Q: What chemical problem does the molybdopterin synthase sulfur carrier subunit pose for an antibody?

A: The site is a patch of greasy and aromatic side chains on strands, bordered by loops and arginines. A binder has to cover the hydrophobic part without stranding the polar groups around it. All structures and binding effects here, however plausible, are computed rather than measured.

Q: The target sequence is: MMKVLFFASYREQLNCNELMLSADEQPATLSELRKQLSEKGDDWREVMEDGRTLVAVNQAMTRRDAELKDGDEVAFFPPVTGG

The starting Fv is: VH: EVKLLESGPGLVAPSESLSITCTISGFSLTENDVSWIRQPPGKGLEWLGVIWSDGGTSFNSLFKSRLSITRDNSKSQVFLEMDSLQTDDTAMYYCAKLDEDTGPGYWGQGTSVTVSS VL: EIVMTQSPKFMSTSIGDRVNITCKATQNVDHVLTWYQQKPGQSPQALIFLILVRNTGVPARFTGSGSGTDFTLTINNVKSEDLADYFCLQNKKLPWTFGSGTKLEIK

This is the structural model for those sequences.
């Protein structure tokens, strides 16, 4: 199983705190995961296509595409305003 | 490599002013935010204020009337000024670079300031 | 002002134990929560940010969890080098506020 987590306003926007993906649902890369999730609806597309969205894979910040495997955890956060 | 180094007077008499310089390297002040935090001896951390990359400032309301934060981009320096010091302003003073994804991510080693007559 | 209530204030533990340190905010701070470690004589160092994301070089035995107002730092398999003060920080809303701190001692 792959676990996908959503935080803060994304939980309400997507009406989803977490997804569990079985092995035959799992994309091979982060880019493929974002594309797969964007197809779930307009709210999902807005989050997944936003270049400002923060992403962590296995509790490490991830700023580029990454390979994903079974057992991985992917977290999506809204951007943090430092200003 | 990101570095910050605080330099201050060490000892300040009550009712006098404090001036601390934060010298930075490895990043640009016009593209990054710098915050000031202090830690009284044996106690927790207190956020003082921040100078944003655009030059604007925000201050903790508890200190707002006594604080000024300025910078000199060409010298890679940020300045903390605090007026009317009292003994409870005795603390270690830190400057810190904000991480784009979080708050203060890189901290200087701190400079000790003692307010005593 | 958002008050960050941290507990316990002090904790004495043994090498190999699991430790939980909690931080509770008086208002929702979303995911804008950082944990700091301050070893004796040192400046604070960012340990975990965004509730659960480990900073570079932080061992996997440090984990963060929680959301909104309730947050936990967990140290699994405590080691002697974990002797430090630990602080949470919210920087969602000005003024930014730290938790009061937890001193971790190793028996």
């Amino acid at each position: 199983m792959m676990k996908v987590l959503f935080f803060a306003s994304y939980r309400e926007q997507l009406n989803c705190n977490e997804l569990m993906l079985s092995a035959d649902e799992q994309p091979a890369t982060l880019s493929e995961l974002r594309k797969q999730l964007s197809e779930k609806g307009d709210d999902w597309r807005e989050v997944m296509e936003d270049g400002r969205t923060l992403v962590a894979v296995n509790q490490a910040m991830t700023r580029r595409d990454a390979e994903l495997k079974d057992g991985d955890e992917v977290a999506f956060f809204p951007p943090v305003t430092g200003g | 490599e990101v570095k910050l180094l605080e330099s201050g007077p060490g000892l300040v008499a009550p009712s006098e002013s404090l001036s601390i310089t934060c010298t930075i390297s490895g990043f640009s002040l016009t593209e990054n935010d710098v915050s000031w935090i202090r830690q009284p001896p044996g106690k927790g951390l207190e956020w003082l204020g921040v100078i944003w990359s655009d030059g604007g400032t925000s201050f903790n309301s508890l200190f707002k009337s006594r604080l000024s934060i300025t910078r000199d981009n060409s010298k890679s320096q940020v300045f903390l000024e605090m007026d009317s010091l009292q003994t409870d302003d005795t603390a270690m003073y830190y400057c810190a670079k904000l991480d784009e994804d979080t708050g203060p991510g890189y901290w200087g080693q701190g400079t000790s300031v003692t307010v005593s007559s | 002002e958002i008050v960050m209530t941290q507990s316990p204030k002090f904790m004495s533990t043994s090498i190999g134990d699991r430790v939980n340190i909690t931080c509770k905010a008086t208002q929702n701070v979303d995911h804008v929560l950082t944990w700091y470690q301050q070893k004796p004589g040192q400046s604070p160092q960012a340990l975990i940010f965004l509730i659960l994301v480990r900073n570079t070089g932080v061992p996997a035995r440090f984990t963060g969890s929680g959301s909104g107002t309730d947050f936990t730092l967990t140290i699994n398999n405590v080691k002697s080098e974990d002797l430090a003060d630990y602080f949470c920080l919210q920087n969602k809303k000005l003024p930014w506020t730290f938790g009061s701190g937890t001193k971790l001692e190793i028996k």

With numbering sequential along each chain, how do its heavy chain (HC) and light chain (LC) sit?

A: LC CDR-L2 lies across target Phe7, Met61 and Phe77, while CDR-L1 meets target Ala8, Pro78 and Val80. HC Trp52 touches the target's tail, and LC Ser67 hydrogen-bonds to target Arg11.

Q: What impact do HC S58D and D101E have on binding strength?

A: Predicted strength increases greatly, making this variant the incumbent. HC position 58, in CDR-H2, has no steady contact either way. In CDR-H3, Glu101 keeps Asp101's salt bridge to target Arg63 and packs against target Leu54 instead of Met61, which LC Leu50 also leaves. The extra methylene may let the charges pair more comfortably, though neither substitution is tested alone.

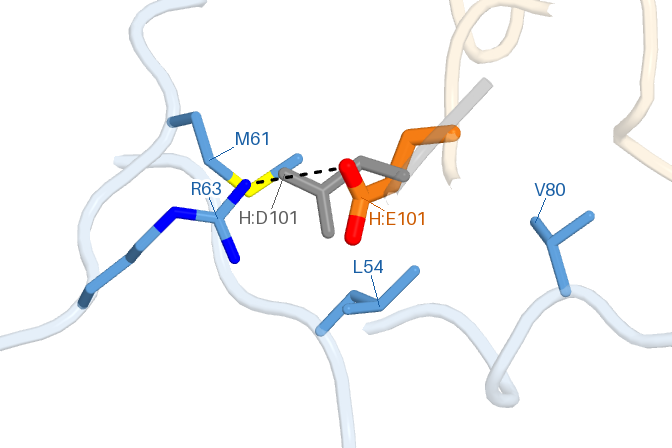
HC D101E near target Leu54, Met61, Arg63 and Val80, with the old side chain gray, the new one orange and target residues blue. Throughout, dashed lines are the polar contacts of just the one model drawn; the text counts only contacts that most of the models share.

Q: Would the Fv bind better or worse after LC V53M and R54Y?

A: Much worse, by prediction, and no reliable pose emerges. In the incumbent's CDR-L2, Val53 nestles against target Ala60, Met61 and Phe77, and Arg54 hydrogen-bonds to target Gln59. Methionine may be too long for that niche, and tyrosine may not reproduce arginine's bonding.

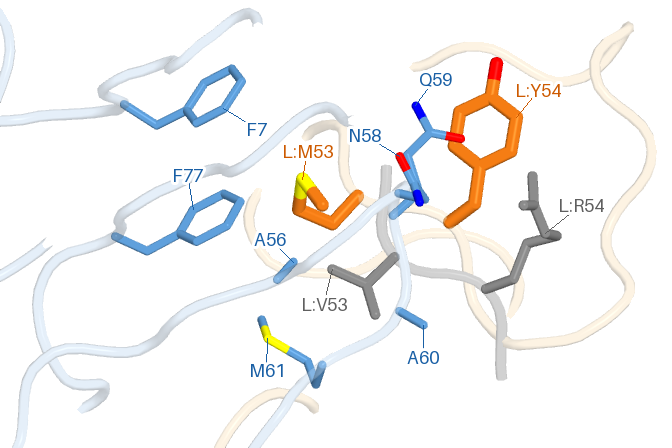
LC V53M and R54Y near target Gln59, Ala60, Met61 and Phe77.

Q: Characterise the effect of HC G56S and E100K.

A: Favourable: predicted binding improves, and this becomes the incumbent. HC position 56 in CDR-H2 stays clear of the target, and position 100 in CDR-H3 only grazes target Val80 before and after. LC Arg54 gains a hydrogen bond to the target's Asn58 backbone, while LC Leu50 leaves target Leu54. The substituted residues' own contacts don't explain the gain.

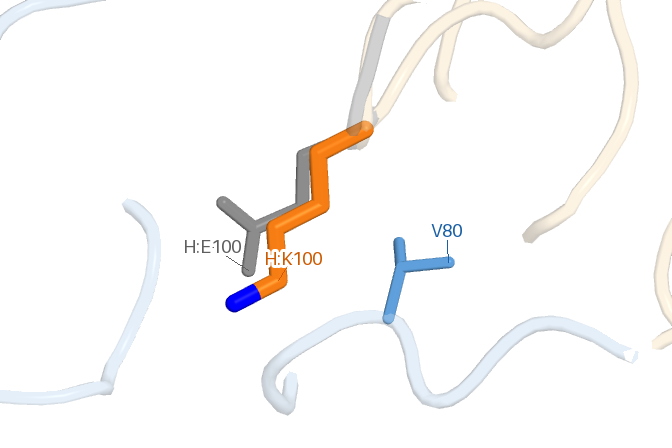
HC E100K beside target Val80.

Q: How do HC E101I and LC L50M affect binding strength?

A: It drops sharply in the model. LC Met50 in CDR-L2 extends beyond leucine's contact with target Phe77 to Leu54, Met61 and Val80. But HC Ile101 only brushes the surface and cannot pair with target Arg63. The added packing seemingly fails to repay the lost salt bridge.

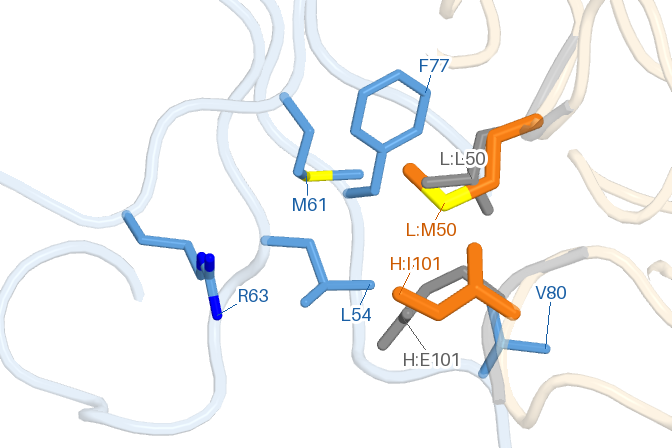
LC L50M and HC E101I near target Leu54, Met61, Arg63 and Phe77.

Q: Better or worse with LC L50S and L52F?

A: Far worse, the prediction suggests, with no trustworthy pose. LC Leu50 and Leu52 both cover target Phe77 in the incumbent, and Leu52 also meets target Phe7 and Gln59. Small, polar serine could leave Phe77 partly bare, though the new phenylalanine's role is unresolved.

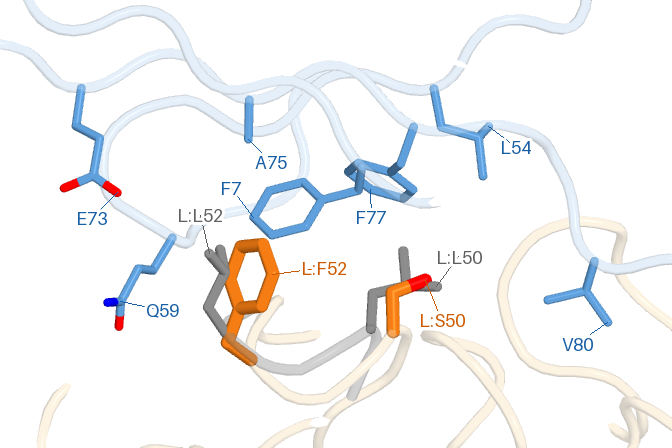
LC L52F and L50S near target Phe7, Gln59 and Phe77.

Q: How would you characterise LC H31Y with L94V?

A: Very unfavourable: modelled binding suffers and placement becomes uncertain. LC His31 in CDR-L1 rests against target Ala8, Phe77 and Pro78 and hydrogen-bonds to Pro78's backbone, a geometry the longer tyrosine probably cannot match. LC Leu94 in CDR-L3 merely skims target Gly83 to begin with.

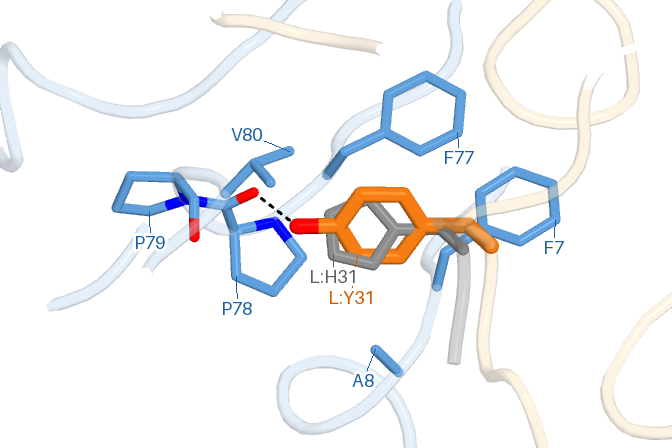
LC H31Y near target Ala8, Phe77 and Pro78.

Q: What is the impact of LC F49V and L94N?

A: Predicted strength decreases greatly. LC Phe49, a framework residue, leans on target Met61, and valine appears too short to reach it. LC Asn94 has no steady contact, and LC Arg54 loses its bond to target Asn58, although LC Val32 settles onto target Val80.

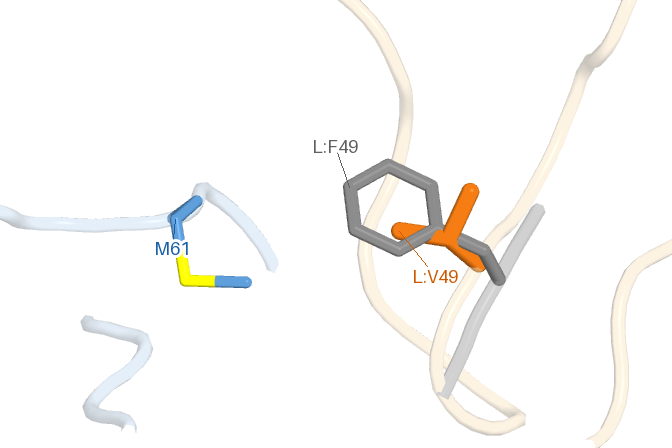
LC F49V beside target Met61.

Q: Would LC L52I and R54D make it bind better or worse?

A: Much worse, according to the model. LC Ile52 holds target Phe7 and Phe77 but lets go of Gln59. LC Asp54 keeps the backbone-to-backbone bond with target Gln59, yet loses arginine's other bonds to Gln59 and Asn58, plausibly because it is short and an acceptor rather than a donor.

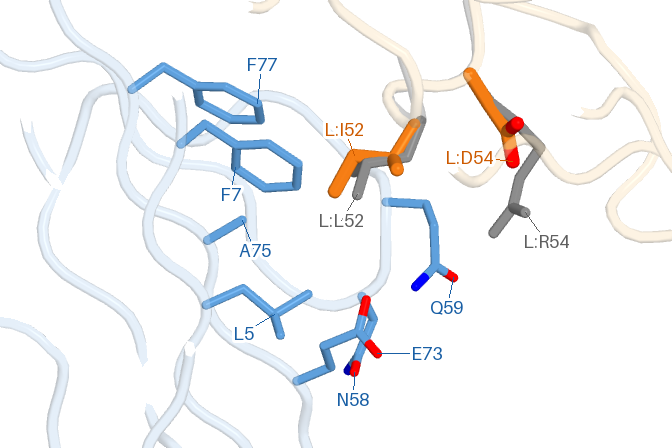
LC L52I and R54D near target Phe7, Asn58, Gln59 and Phe77.

Q: Characterise HC E101N with LC L94F.

A: Strongly unfavourable for predicted binding. Neutral HC Asn101 gives up the salt bridge to target Arg63 and the packing on target Leu54, suggesting that polarity cannot stand in for charge. LC Phe94 finds no steady contact, LC Phe49 leaves target Met61, and LC Arg54 releases target Asn58.

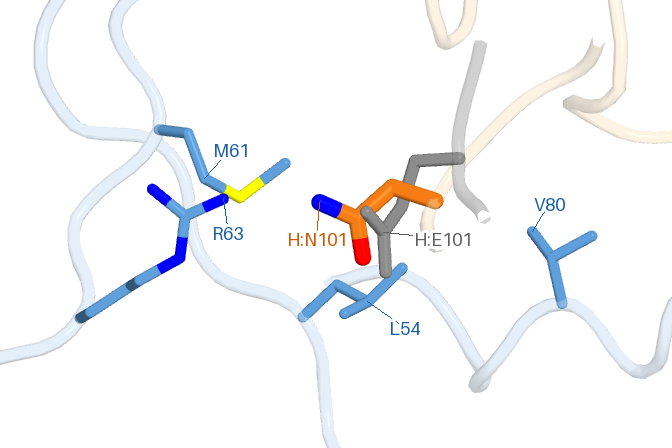
HC E101N near target Leu54, Met61, Arg63 and Val80.

Q: What do LC D30G and L52Y do to binding strength?

A: It is predicted to be about the same, so the incumbent stays. LC Tyr52 retains leucine's contacts, reaches target Leu5 and Ala75, and hydrogen-bonds to target Glu73. Meanwhile LC Gly30 in CDR-L1 nearly loses aspartate's contact with target Ala8, and LC Arg54 loses its bond to target Asn58. Gains and losses may cancel.

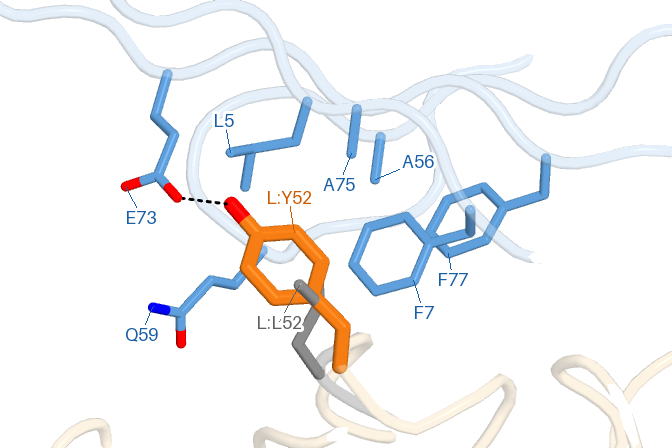
LC L52Y near target Leu5, Phe7, Glu73, Ala75 and Phe77.

Q: Better or worse after LC I51Y and L94M?

A: Far worse, as computed. LC Tyr51 in CDR-L2 packs on target Phe7 just as isoleucine does, and LC Met94 has no steady contact. LC Leu50 and Val53 gain packing, but HC Trp52, LC Phe49 and LC Ser67 lose target Gly83, Met61 and Arg11 respectively. The bulkier ring may shift the whole fit.

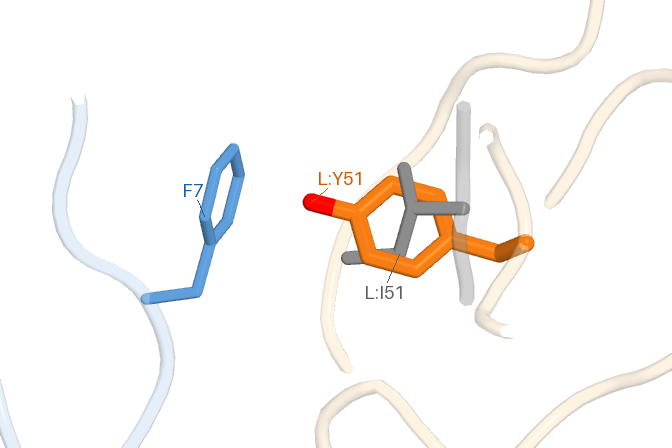
LC I51Y beside target Phe7.

Q: What is the effect of LC L50Y and V53N?

A: Very unfavourable: predicted binding suffers, and the pose is unreliable. Both original residues cover target Phe77. Tyrosine may crowd that spot, while asparagine would bring an amide into valine's greasy niche beside target Met61.

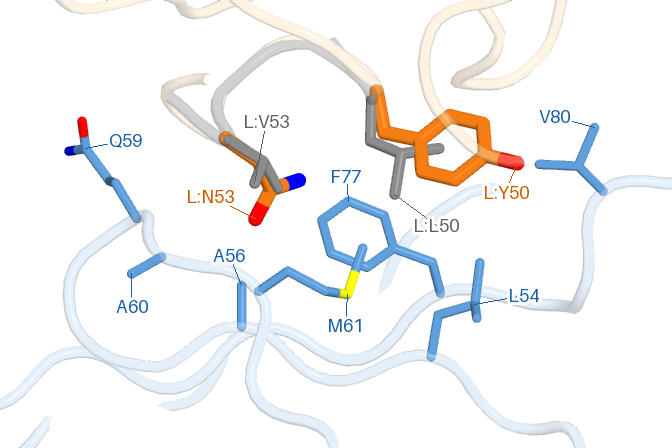
LC V53N and L50Y, laid onto the incumbent's pose, near target Ala60, Met61 and Phe77.

Q: Identify the impact of LC D30L and V32F.

A: Computed strength falls steeply, with no dependable pose. In the incumbent's CDR-L1, Asp30 contacts target Ala8 and Val32 lightly touches target Val80. Larger hydrophobic groups might disturb this loop, but the contacts don't establish a cause.

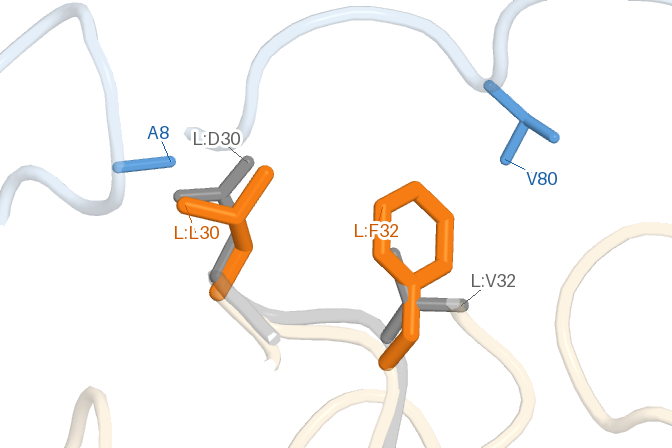
LC D30L and V32F near target Ala8 and Val80.

Q: Would it bind better or worse with LC H31F and V32M?

A: Much worse, the model indicates. LC Phe31 adds target Phe7 and Val80 to histidine's packing partners, and LC Met32 sits more firmly on Val80. However, phenylalanine's ring cannot hydrogen-bond to target Pro78, and HC Glu101 loses target Arg63 and Leu54. Those losses probably outweigh the extra packing.

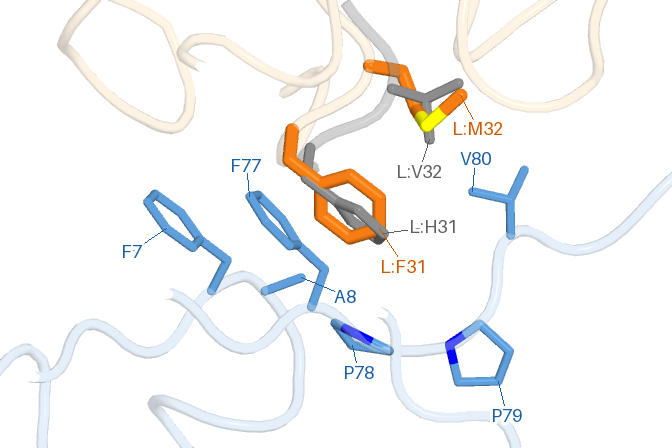
LC H31F and V32M near target Phe7, Phe77, Pro78 and Val80.

Q: Characterise HC E101F with LC H31W.

A: Strongly unfavourable in the prediction, with no clear placement. HC Phe101 has no charge to offer target Arg63, and LC Trp31 may be too large to bond to target Pro78 as histidine does.

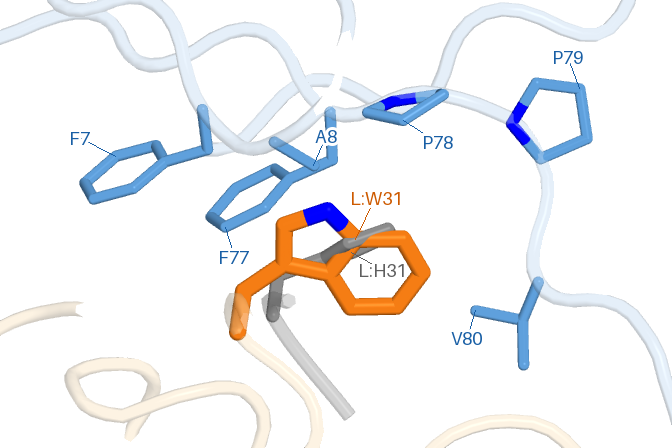
LC H31W near target Ala8, Phe77 and Pro78.

Q: Which design is best overall?

A: The one carrying HC G56S, S58D, E100K and D101E, with LC unchanged. It has a confidently modelled interface and is predicted to bind far better than the start.

Its sequence is: VH: EVKLLESGPGLVAPSESLSITCTISGFSLTENDVSWIRQPPGKGLEWLGVIWSDGSTDFNSLFKSRLSITRDNSKSQVFLEMDSLQTDDTAMYYCAKLDKETGPGYWGQGTSVTVSS VL: EIVMTQSPKFMSTSIGDRVNITCKATQNVDHVLTWYQQKPGQSPQALIFLILVRNTGVPARFTGSGSGTDFTLTINNVKSEDLADYFCLQNKKLPWTFGSGTKLEIK

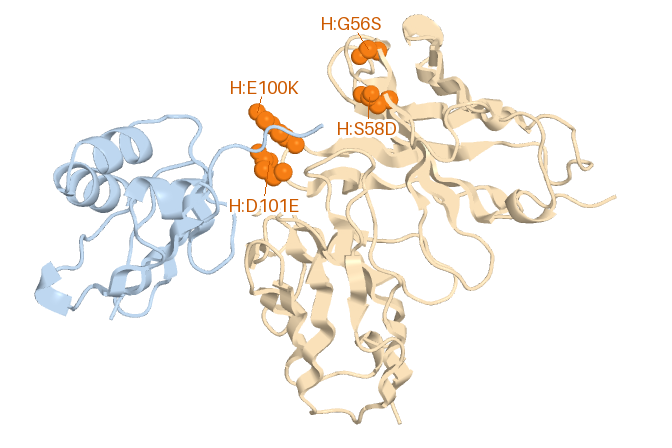
The final complex, with the target pale blue, the binder pale orange and side chains differing from the start as orange spheres.

Q: What does this target want from a binder?

A: Substitutions come in pairs, so individual preferences are inferences. The predictions favour an aromatic LC Phe49 against target Met61, and aliphatic LC Leu50, Ile51, Leu52 and Val53 across the patch around target Phe7 and Phe77, with room for tyrosine at LC position 52. Around that core they favour polar anchors: acidic HC Glu101 for target Arg63, compact, hydrogen-bonding LC His31 for the Pro78 backbone, and a long donor, LC Arg54, for Asn58 and Gln59. They disfavour adding bulk to CDR-L1, putting polar groups at LC positions 50 and 53, and trading any of those anchors for more hydrophobic contact.